The site on sepiapterin reductase posed a mixed chemical problem: a binder had to cover nonpolar side chains, spread over helices and loops, while accommodating the acidic and polar groups among them.

Target sequence: MTKVILITGCSSGLGVSIAVQAAQAGHTVYATMRNLSKRGALDTAASEAGVSLNVLALDVQDSATIVSAVGAIIAKEGRIDTLINNAGAGYVRSTEQALEEDISWVMDVNFMGVVRCTKAVMPYMRKARAGHVITIGSVGGLVGQPFNEIYCGAKFGVEGYMEAMASYITPSFGIHFTTVEPGGIVSEFANSALKQIEASGGMLDDEYTPILQAYIGGATSRQSGDVYQTADEVASVVMDVLGAENPPVRCRTSNWGEDLCQLKTGLDPDGKKLQAKIVEQFLGQ

Starting minibinder: SDNDTIEELEAKLAEVEEEIEETEALVEYYQKLLIKVMKAGGKNSKAIQKIIMPILFPLFIALMFLFGKRHRLKKKIEKKKKEQ

Folding the sequences together gives this model.
């Protein structure tokens, strides 16, 4: 069945892959990005795949752009069936070293951006008694990692937000909430983190230096060869979630990610046991 | 160090900028190669990824430290120019 899909963060990487694969499946895709001058990668990928996309400006930090994009989609299509919250940015810096403005920025893009976009589509999905909010989380939303505490904080917040929504919006209005939790996607996180470190004055020469070196060195030498996925591989998991008759509340995208998160998710890998428990306990259903 | 002239610090900064450019070029090369190998797939894809990753990660580490060295040199130069 053809769906109307809104996707954030489509100027590169995973957002491009999701947009193209959704269009290849026959859906009506609205791929969005903060700066339309950056649409080249998306346009090239769509042309090579032989698909047509709708492209709109949308900055997850700017509510007016979100309202405008949602309004345009509703005016043309009459509905939004799926929101894919994909926009996000990496950040690698110890708390003591991080600037408070960078911390606020990380929270605003990775957490508040999800809240703003979800808030904007909810009236339409509620009236339709149908919808699916798919949010690109991270294994870092389940497992804290050295030097990633600020990014993890934002992604942990997304996990709690999506769980809370799933606990009552799903049984009340028929809207599903799924957090997709990738591990390493080739080039995207590292490049974002390098850009942020460069802007913040680079690696400090202090007592954290040998610890960061050990963390990065250990990650390189001790992990299995399947730590990293391509954007297309992760997008394929998103497409499986989108097409599922009974979508999960959460899912990892790789065996590596599943193993990393096992102590947090092993008793309830798709999050549905917890959802059912909270629905029964707090809503009597 | 603290006794370096502005000219000596600017020479060190130029060296660091060149190292950054060289290291960024290597990072770009290996990232593109890694993506190409992963997209192609096949029998040797995972083996080649295991060769590329130990090369690529030290380059990321090197860039982070070079960014820090550049930052500190720029601050030292600005301070000495204000003292003149």
């Amino acid at each position: 069945m053809t769906k109307v899909i809104l996707i954030t963060g489509c100027s590169s990487g995973l957002g491009v892959s999701i947009a193209v694969q959704a269009a290849q499946a026959g859906h009506t895709v609205y791929a969005t990005m903060r700066n339309l001058s950056k649409r080249g990668a998306l346009d090239t990928a769509a042309s090579e795949a032989g698909v047509s996309l709708n492209v709109l400006a949308l900055d997850v930090q700017d509510s007016a752009t979100i309202v405008s994009a949602v309004g345009a989609i509703i005016a043309k299509e009459g509905r939004i069936d799926t929101l894919i919250n994909n926009a996000g940015a990496g950040y690698v810096r110890s708390t003591e070293q991080a600037l408070e403005e960078d911390i606020s920025w990380v929270m605003d893009v990775n957490f508040m951006g999800v809240v703003r976009c979800t808030k904007a589509v909810m009236p339409y999905m509620r009236k339709a008694r149908a919808g699916h909010v798919i949010t690109i989380g991270s294994v870092g939303g389940l497992v804290g990692q050295p030097f990633n505490e600020i990014y993890c904080g934002a992604k942990f917040g997304v996990e709690g937000y999506m769980e809370a929504m799933a606990s009552y919006i799903t049984p009340s209005f028929g809207i599903h909430f799924t957090t997709v939790e990738p591990g390493g996607i080739v080039s995207e996180f590292a490049n974002s983190a390098l850009k942020q470190i460069e802007a913040s004055g680079g690696m400090l020469d202090d007592e954290y230096t040998p610890i960061l070196q050990a963390y990065i060195g250990g990650a390189t030498s001790r992990q299995s060869g399947d730590v990293y996925q391509t954007a297309d591989e992760v997008a394929s998991v998103v497409m499986d979630v989108l097409g599922a008759e009974n979508p999960p509340v959460r899912c990892r995208t790789s065996n590596w990610g599943e193993d990393l998160c096992q102590l947090k998710t092993g008793l309830d890998p798709d999050g549905k046991k917890l959802q059912a428990k909270i629905v029964e306990q707090f809503l009597g259903q | 160090s603290d006794n370096d002239t502005i000219e000596e610090l600017e020479a060190k900064l130029a060296e660091v900028e060149e190292e950054i450019e060289e290291t960024e070029a290597l990072v770009e090369y290996y990232q593109k190669l890694l993506i190409k190998v992963m997209k192609a797939g096949g029998k040797n894809s995972k083996a080649i990824q295991k060769i590329i990753m130990p090369i690529l990660f030290p380059l990321f580490i090197a860039l982070m430290f070079l960014f820090g060295k550049r930052h500190r040199l720029k601050k030292k130069i600005e301070k000495k120019k204000k003292e003149q």

Every structure and outcome here was computed, not measured. The binder had 84 residues, so all higher numbers belong to the target. Its first helix met target Val186 and Asn191, while its second lay across Leu194, Met203, Ile216 and Tyr228. Each mutant was built from the best design so far and compared with it.

## Mutant 1

The binder received Phe65→Leu and Gly68→Thr, and predicted binding declined steeply. On the second helix, Phe65 had rested against target Met203 and Thr209, while Gly68 grazed the Gly201–Met203 loop. The mutant could not be placed reliably, so lost aromatic surface and crowding of the loop were only possible explanations.

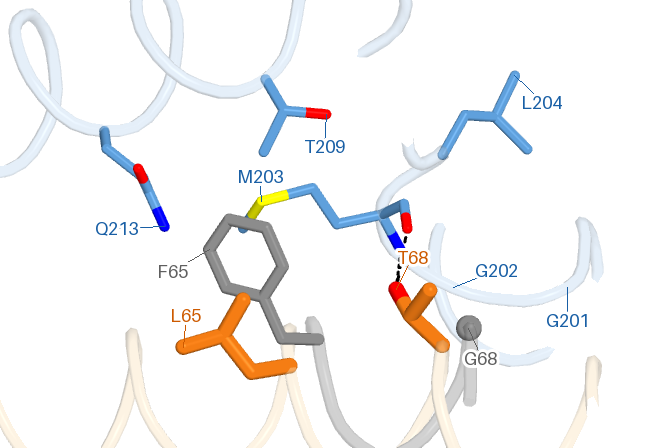
Phe65→Leu and Gly68→Thr near target Met203 and Thr209, with old side chains gray, new ones orange and target residues blue. Here and below, any dashes link polar atoms that lie close in one sampled model; the text goes by what most predictions agree on, which may be fewer bonds.

## Mutant 2

Between the starting design and the Gln49→Thr, Phe67→His mutant, the better predicted binder was the start, by far. Gln49 had only brushed target Gly225, whereas Phe67 lay against Glu198. A smaller, more polar ring may have packed less well, but no dependable complex emerged.

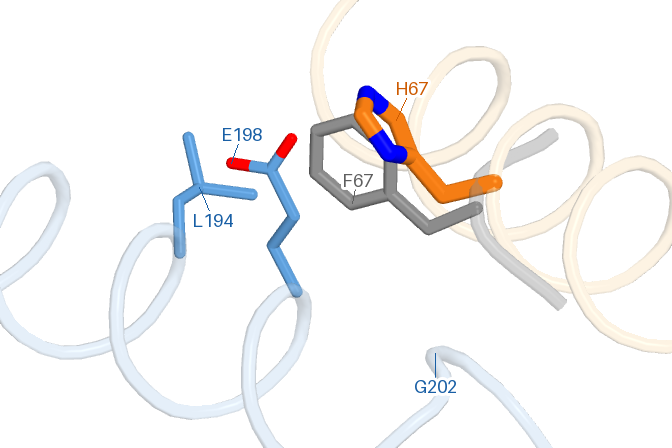
Phe67→His, overlaid on the earlier design's pose, near target Leu194, Glu198 and Gly202.

## Mutant 3

Ile61→Phe with Phe67→Gly was computed to be strongly unfavorable. Ile61 had contacted target Ile216, and Phe67 had covered Glu198; the new arrangement was uncertain. Glycine removes the ring and tends to destabilize helices, although extra bulk at 61 could also have hurt.

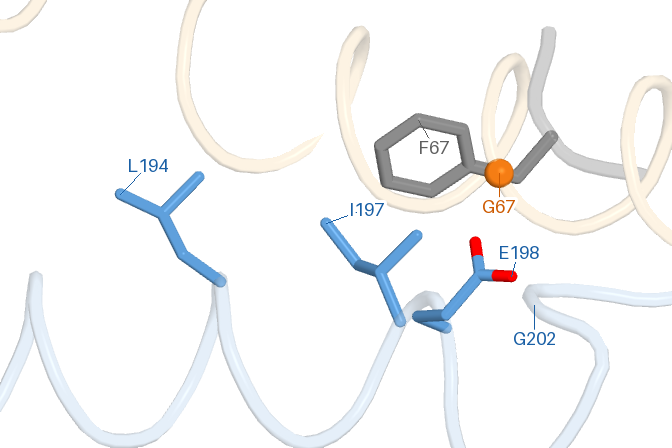
Phe67→Gly near target Leu194, Ile197 and Glu198.

## Mutant 4

The reading on Met64→His with Gly68→Leu was a large predicted loss in affinity. Met64 had nestled among target Leu194, Ile197 and Met203, with a backbone-to-backbone hydrogen bond to Met203. Histidine plausibly suited this greasy patch poorly, and leucine may have crowded the loop, but the mutant's position was unresolved.

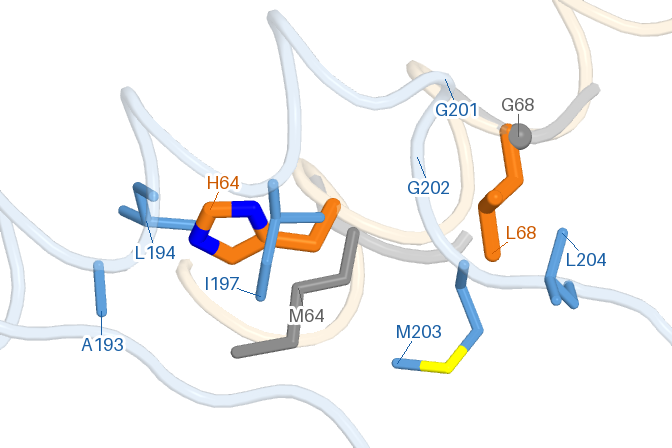
Met64→His and Gly68→Leu, overlaid on the earlier design's pose, near target Leu194, Ile197 and Met203.

## Mutant 5

With Met38→Ile and Phe65→Trp, the modelled complex stayed about as strong as before. From the first helix, Met38 had reached target Val186, Tyr228, Gln229 and Thr230; the shorter isoleucine reached only Thr230. Tryptophan preserved the packing against Met203 and Thr209. The edits may have been harmless or offsetting, and neither was kept.

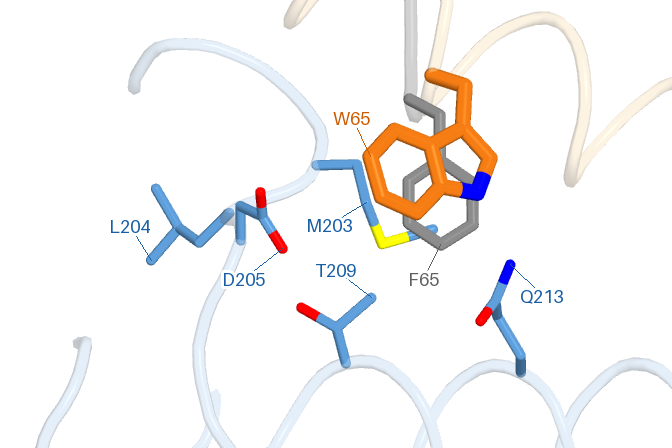
Phe65→Trp near target Met203, Thr209 and Gln213.

## Mutant 6

Lys50→His and Met64→Val were introduced, and the predicted outcome was a decline in binding. Lys50 had scarcely met target Gly225. Short, branched valine probably could not match methionine's reach to Leu194, Ile197 and Met203, though there was no trustworthy structure to confirm this.

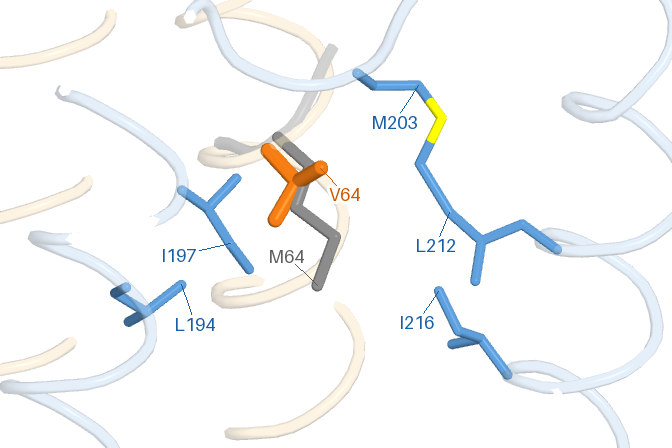
Met64→Val near target Leu194, Ile197 and Met203.

## Mutant 7

Of the starting design and the Gln31→Ser, Arg72→Phe mutant, neither was predicted to bind better. Serine lost Gln31's hydrogen bond to target Asn191, and phenylalanine lost Arg72's faint contact with Met203–Asp205. These contacts seemed dispensable in this combination, and the start remained the best design so far.

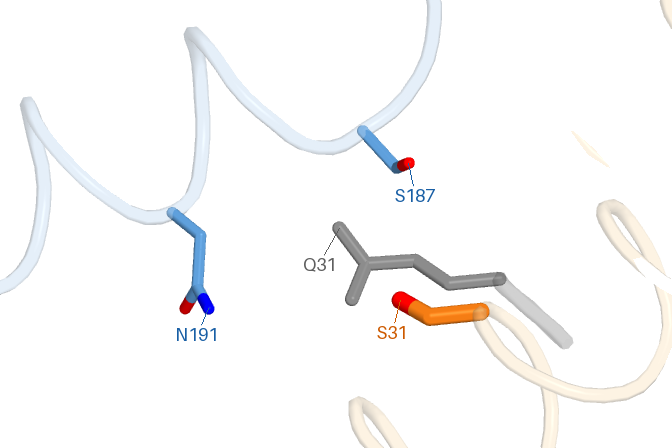
Gln31→Ser near target Ser187 and Asn191.

## Mutant 8

Against this target, Phe60→Tyr with His71→Asn was predicted to be favorable. Tyr60 kept an aromatic ring on target Ala190 and Leu194 while adding a hydroxyl, and Asn71 touched Gly201 as histidine had. The unchanged contacts did not explain the gain. Both edits were carried forward.

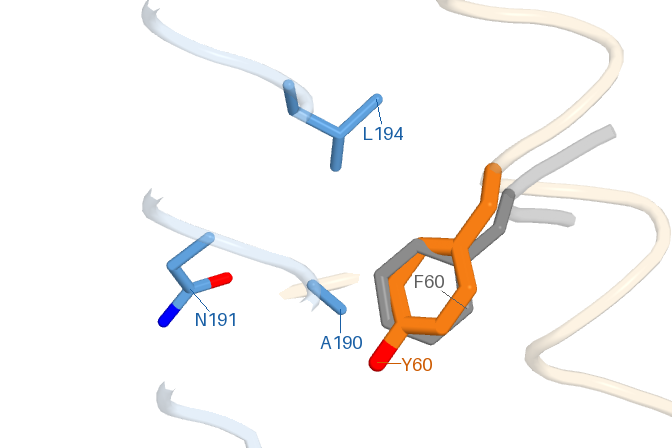
Phe60→Tyr near target Ala190, Asn191 and Leu194.

## Mutant 9

Phe65→Arg with Arg70→Val read as a large loss in computed affinity. The first edit put a charge where a ring had covered target Met203 and Thr209; the second removed the charge that had paired with Glu198. Either could have been costly, and no convincing binding geometry remained.

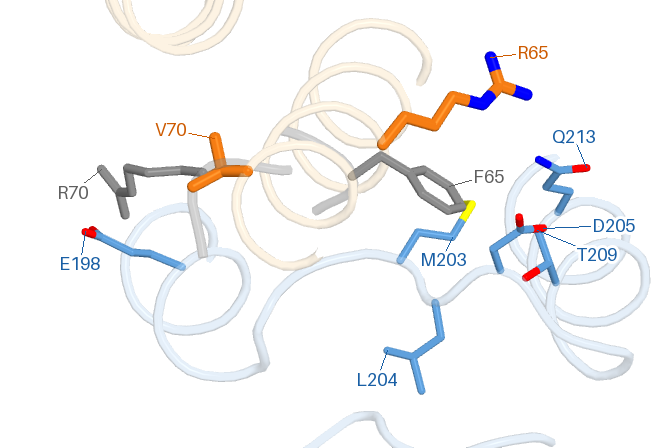
Phe65→Arg and Arg70→Val near target Glu198, Met203 and Thr209.

## Mutant 10

Owing to Gln31→Ser and Lys50→His, the modelled complex weakened greatly. Serine gave up Gln31's packing on target Ser187 and its hydrogen bond to Asn191. Lys50 had touched Ser224, whereas His50 met Gly225 and hydrogen-bonded to its backbone; binder Phe65 also gained Leu212. Since Ser31 was tolerated in mutant 7, the contacts did not readily explain so large a drop.

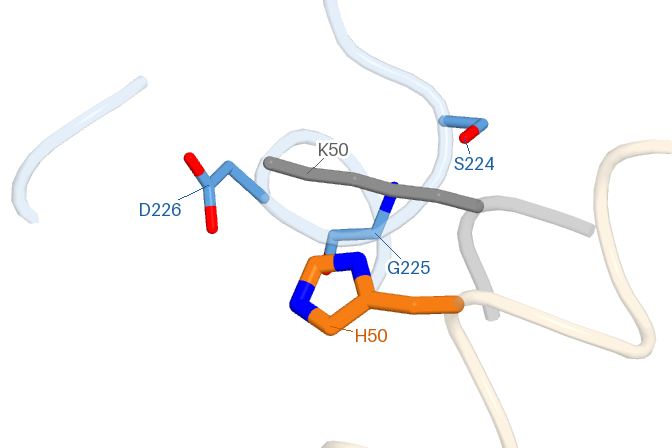
Lys50→His near target Ser224, Gly225 and Asp226.

## Mutant 11

The binder took on Tyr60→Glu and Met64→Phe, and expected binding fell sharply. Both old side chains had covered the nonpolar surface around target Leu194. A carboxylate is costly to bury, and a rigid ring may not have fitted where flexible methionine did. The mutant's placement was too uncertain to tell.

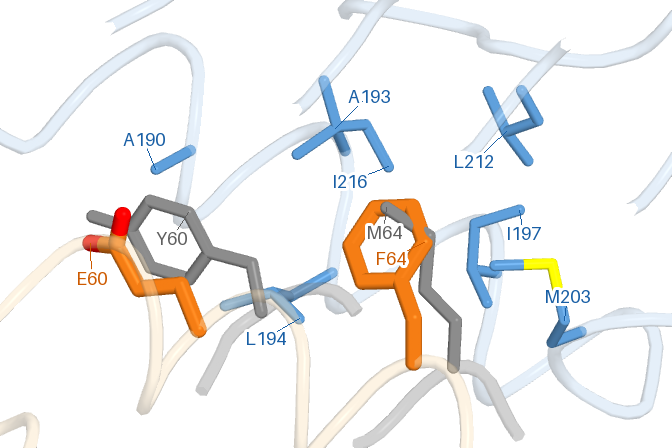
Tyr60→Glu and Met64→Phe near target Ala190, Leu194 and Met203.

## Mutant 12

Between the best design so far and the Glu24→Arg, Pro54→Ala mutant, the better predicted binder was the mutant. Glu24 had placed a negative charge near target Glu198, whereas arginine formed a salt bridge with it. Alanine touched Thr220 less than proline had, but generally suits a helix better. Either edit could have helped, and both were kept.

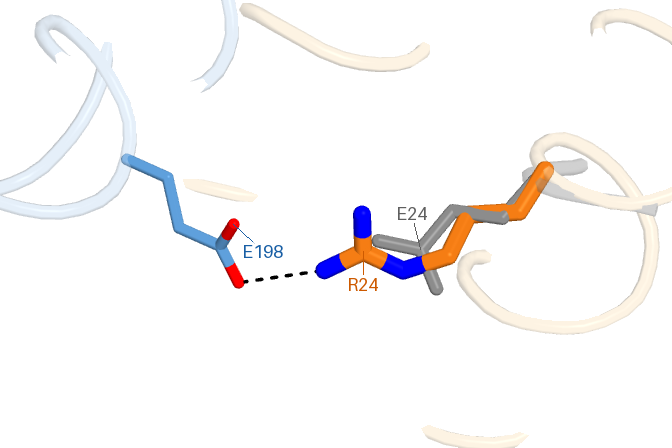
Glu24→Arg near target Glu198.

## Mutant 13

Gly68→Trp with Arg72→Gln was unfavorable for predicted binding. Tryptophan pressed against target Gly202 and Met203, which glycine had only skimmed, while glutamine lost Arg72's light contacts with Met203 and Asp205. Binder Lys39 gained a salt bridge to Asp232. The added contacts brought no net benefit, perhaps because the loop accommodated bulk poorly.

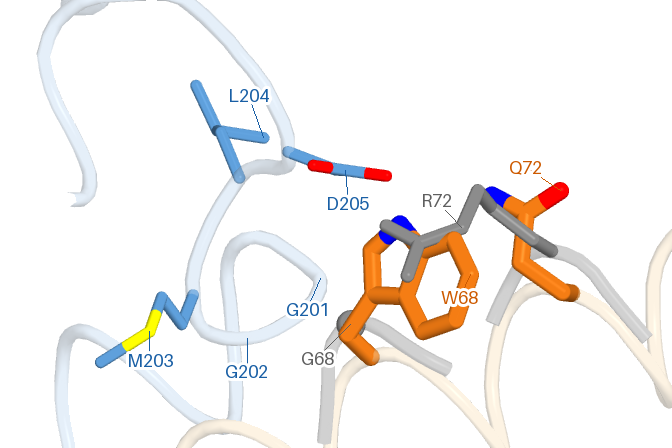
Gly68→Trp and Arg72→Gln near target Gly202, Met203 and Asp205.

## Mutant 14

The reading on Arg24→Tyr with Phe65→Trp was no real difference in predicted affinity. Tyrosine replaced the salt bridge to target Glu198 with a hydrogen bond. Tryptophan retained Met203, Asp205 and Thr209 but lost Leu204, and binder Lys39 again paired with Asp232. Neither edit was retained.

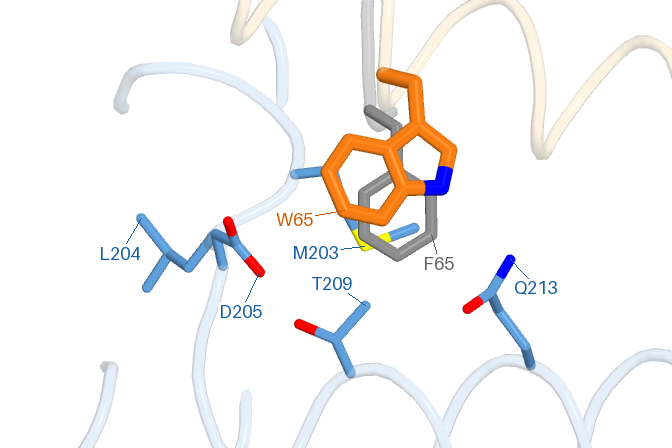
Phe65→Trp near target Met203, Leu204, Asp205 and Thr209.

## Mutant 15

Owing to Phe65→Trp and Asn71→His, the modelled complex strengthened. Trp65 packed as in mutant 14 but also hydrogen-bonded to target Gln213, which phenylalanine's ring cannot do. The restored His71 still touched Gly201, and the Lys39–Asp232 bridge reappeared. The new hydrogen bond may have helped, though tryptophan was never tested alone and its earlier pairings were neutral. Both edits were carried forward.

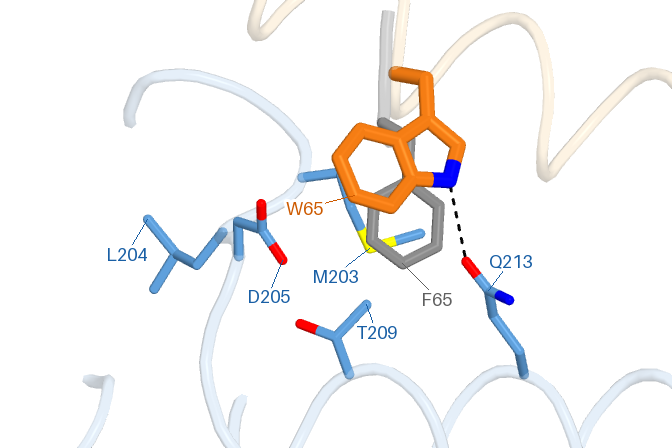
Phe65→Trp near target Met203, Asp205, Thr209 and Gln213.

## Mutant 16

Ala54→Phe and His71→Glu were introduced, and predicted binding declined. Phenylalanine merely grazed target Thr220, as alanine had, and glutamate stayed against Gly201, but binder Trp65 lost its hydrogen bond to Gln213. That loss, or added negative charge facing an acidic region, may have been responsible.

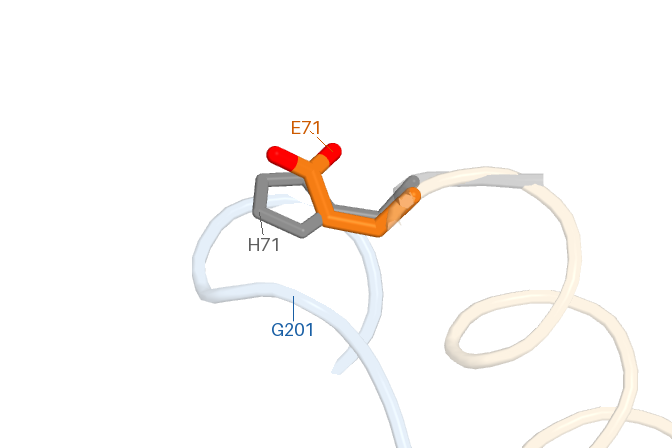
His71→Glu near target Gly201.

## The best design and what the target favored

Mutant 15 was the best overall, predicted to bind far better than the start. Its net edits were Glu24→Arg, Pro54→Ala, Phe60→Tyr and Phe65→Trp.

Final sequence: SDNDTIEELEAKLAEVEEEIEETRALVEYYQKLLIKVMKAGGKNSKAIQKIIMAILFPLYIALMWLFGKRHRLKKKIEKKKKEQ

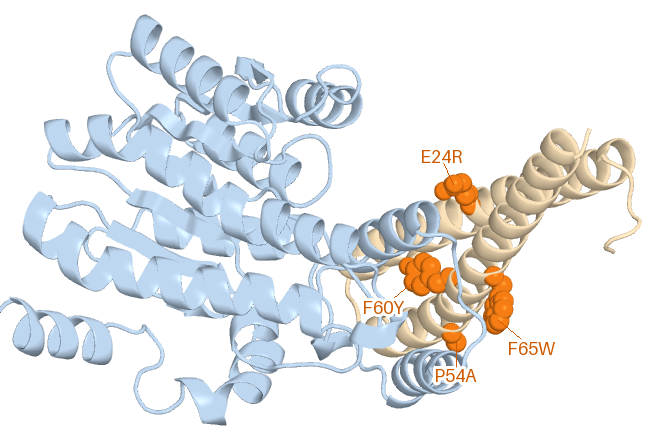
The whole final complex, with the target pale blue, the binder pale orange and side chains that differ from the start as orange spheres.

The predictions favored a largely nonpolar face on the binder's second helix: flexible Met64 among target Leu194, Ile197 and Met203, surrounded by aromatic rings at 60, 65 and 67, with Phe57 and Ile61 on target Ile216. On the first helix, Leu34, Ile35 and Met38 covered target Val186, and Gln31 hydrogen-bonded to Asn191. Around this core, the favored design met acids with bases: Arg24 and Arg70 at target Glu198, Lys39 at Asp232 and Lys46 at Asp226.

Because edits came in pairs, the cautions for single positions remained inferences. The predictions argued against replacing binder Met64 or Phe67, enlarging Gly68, giving up the aromatic ring at 60 or 65, leaving proline in the helix at 54, or setting a negative charge near target Glu198.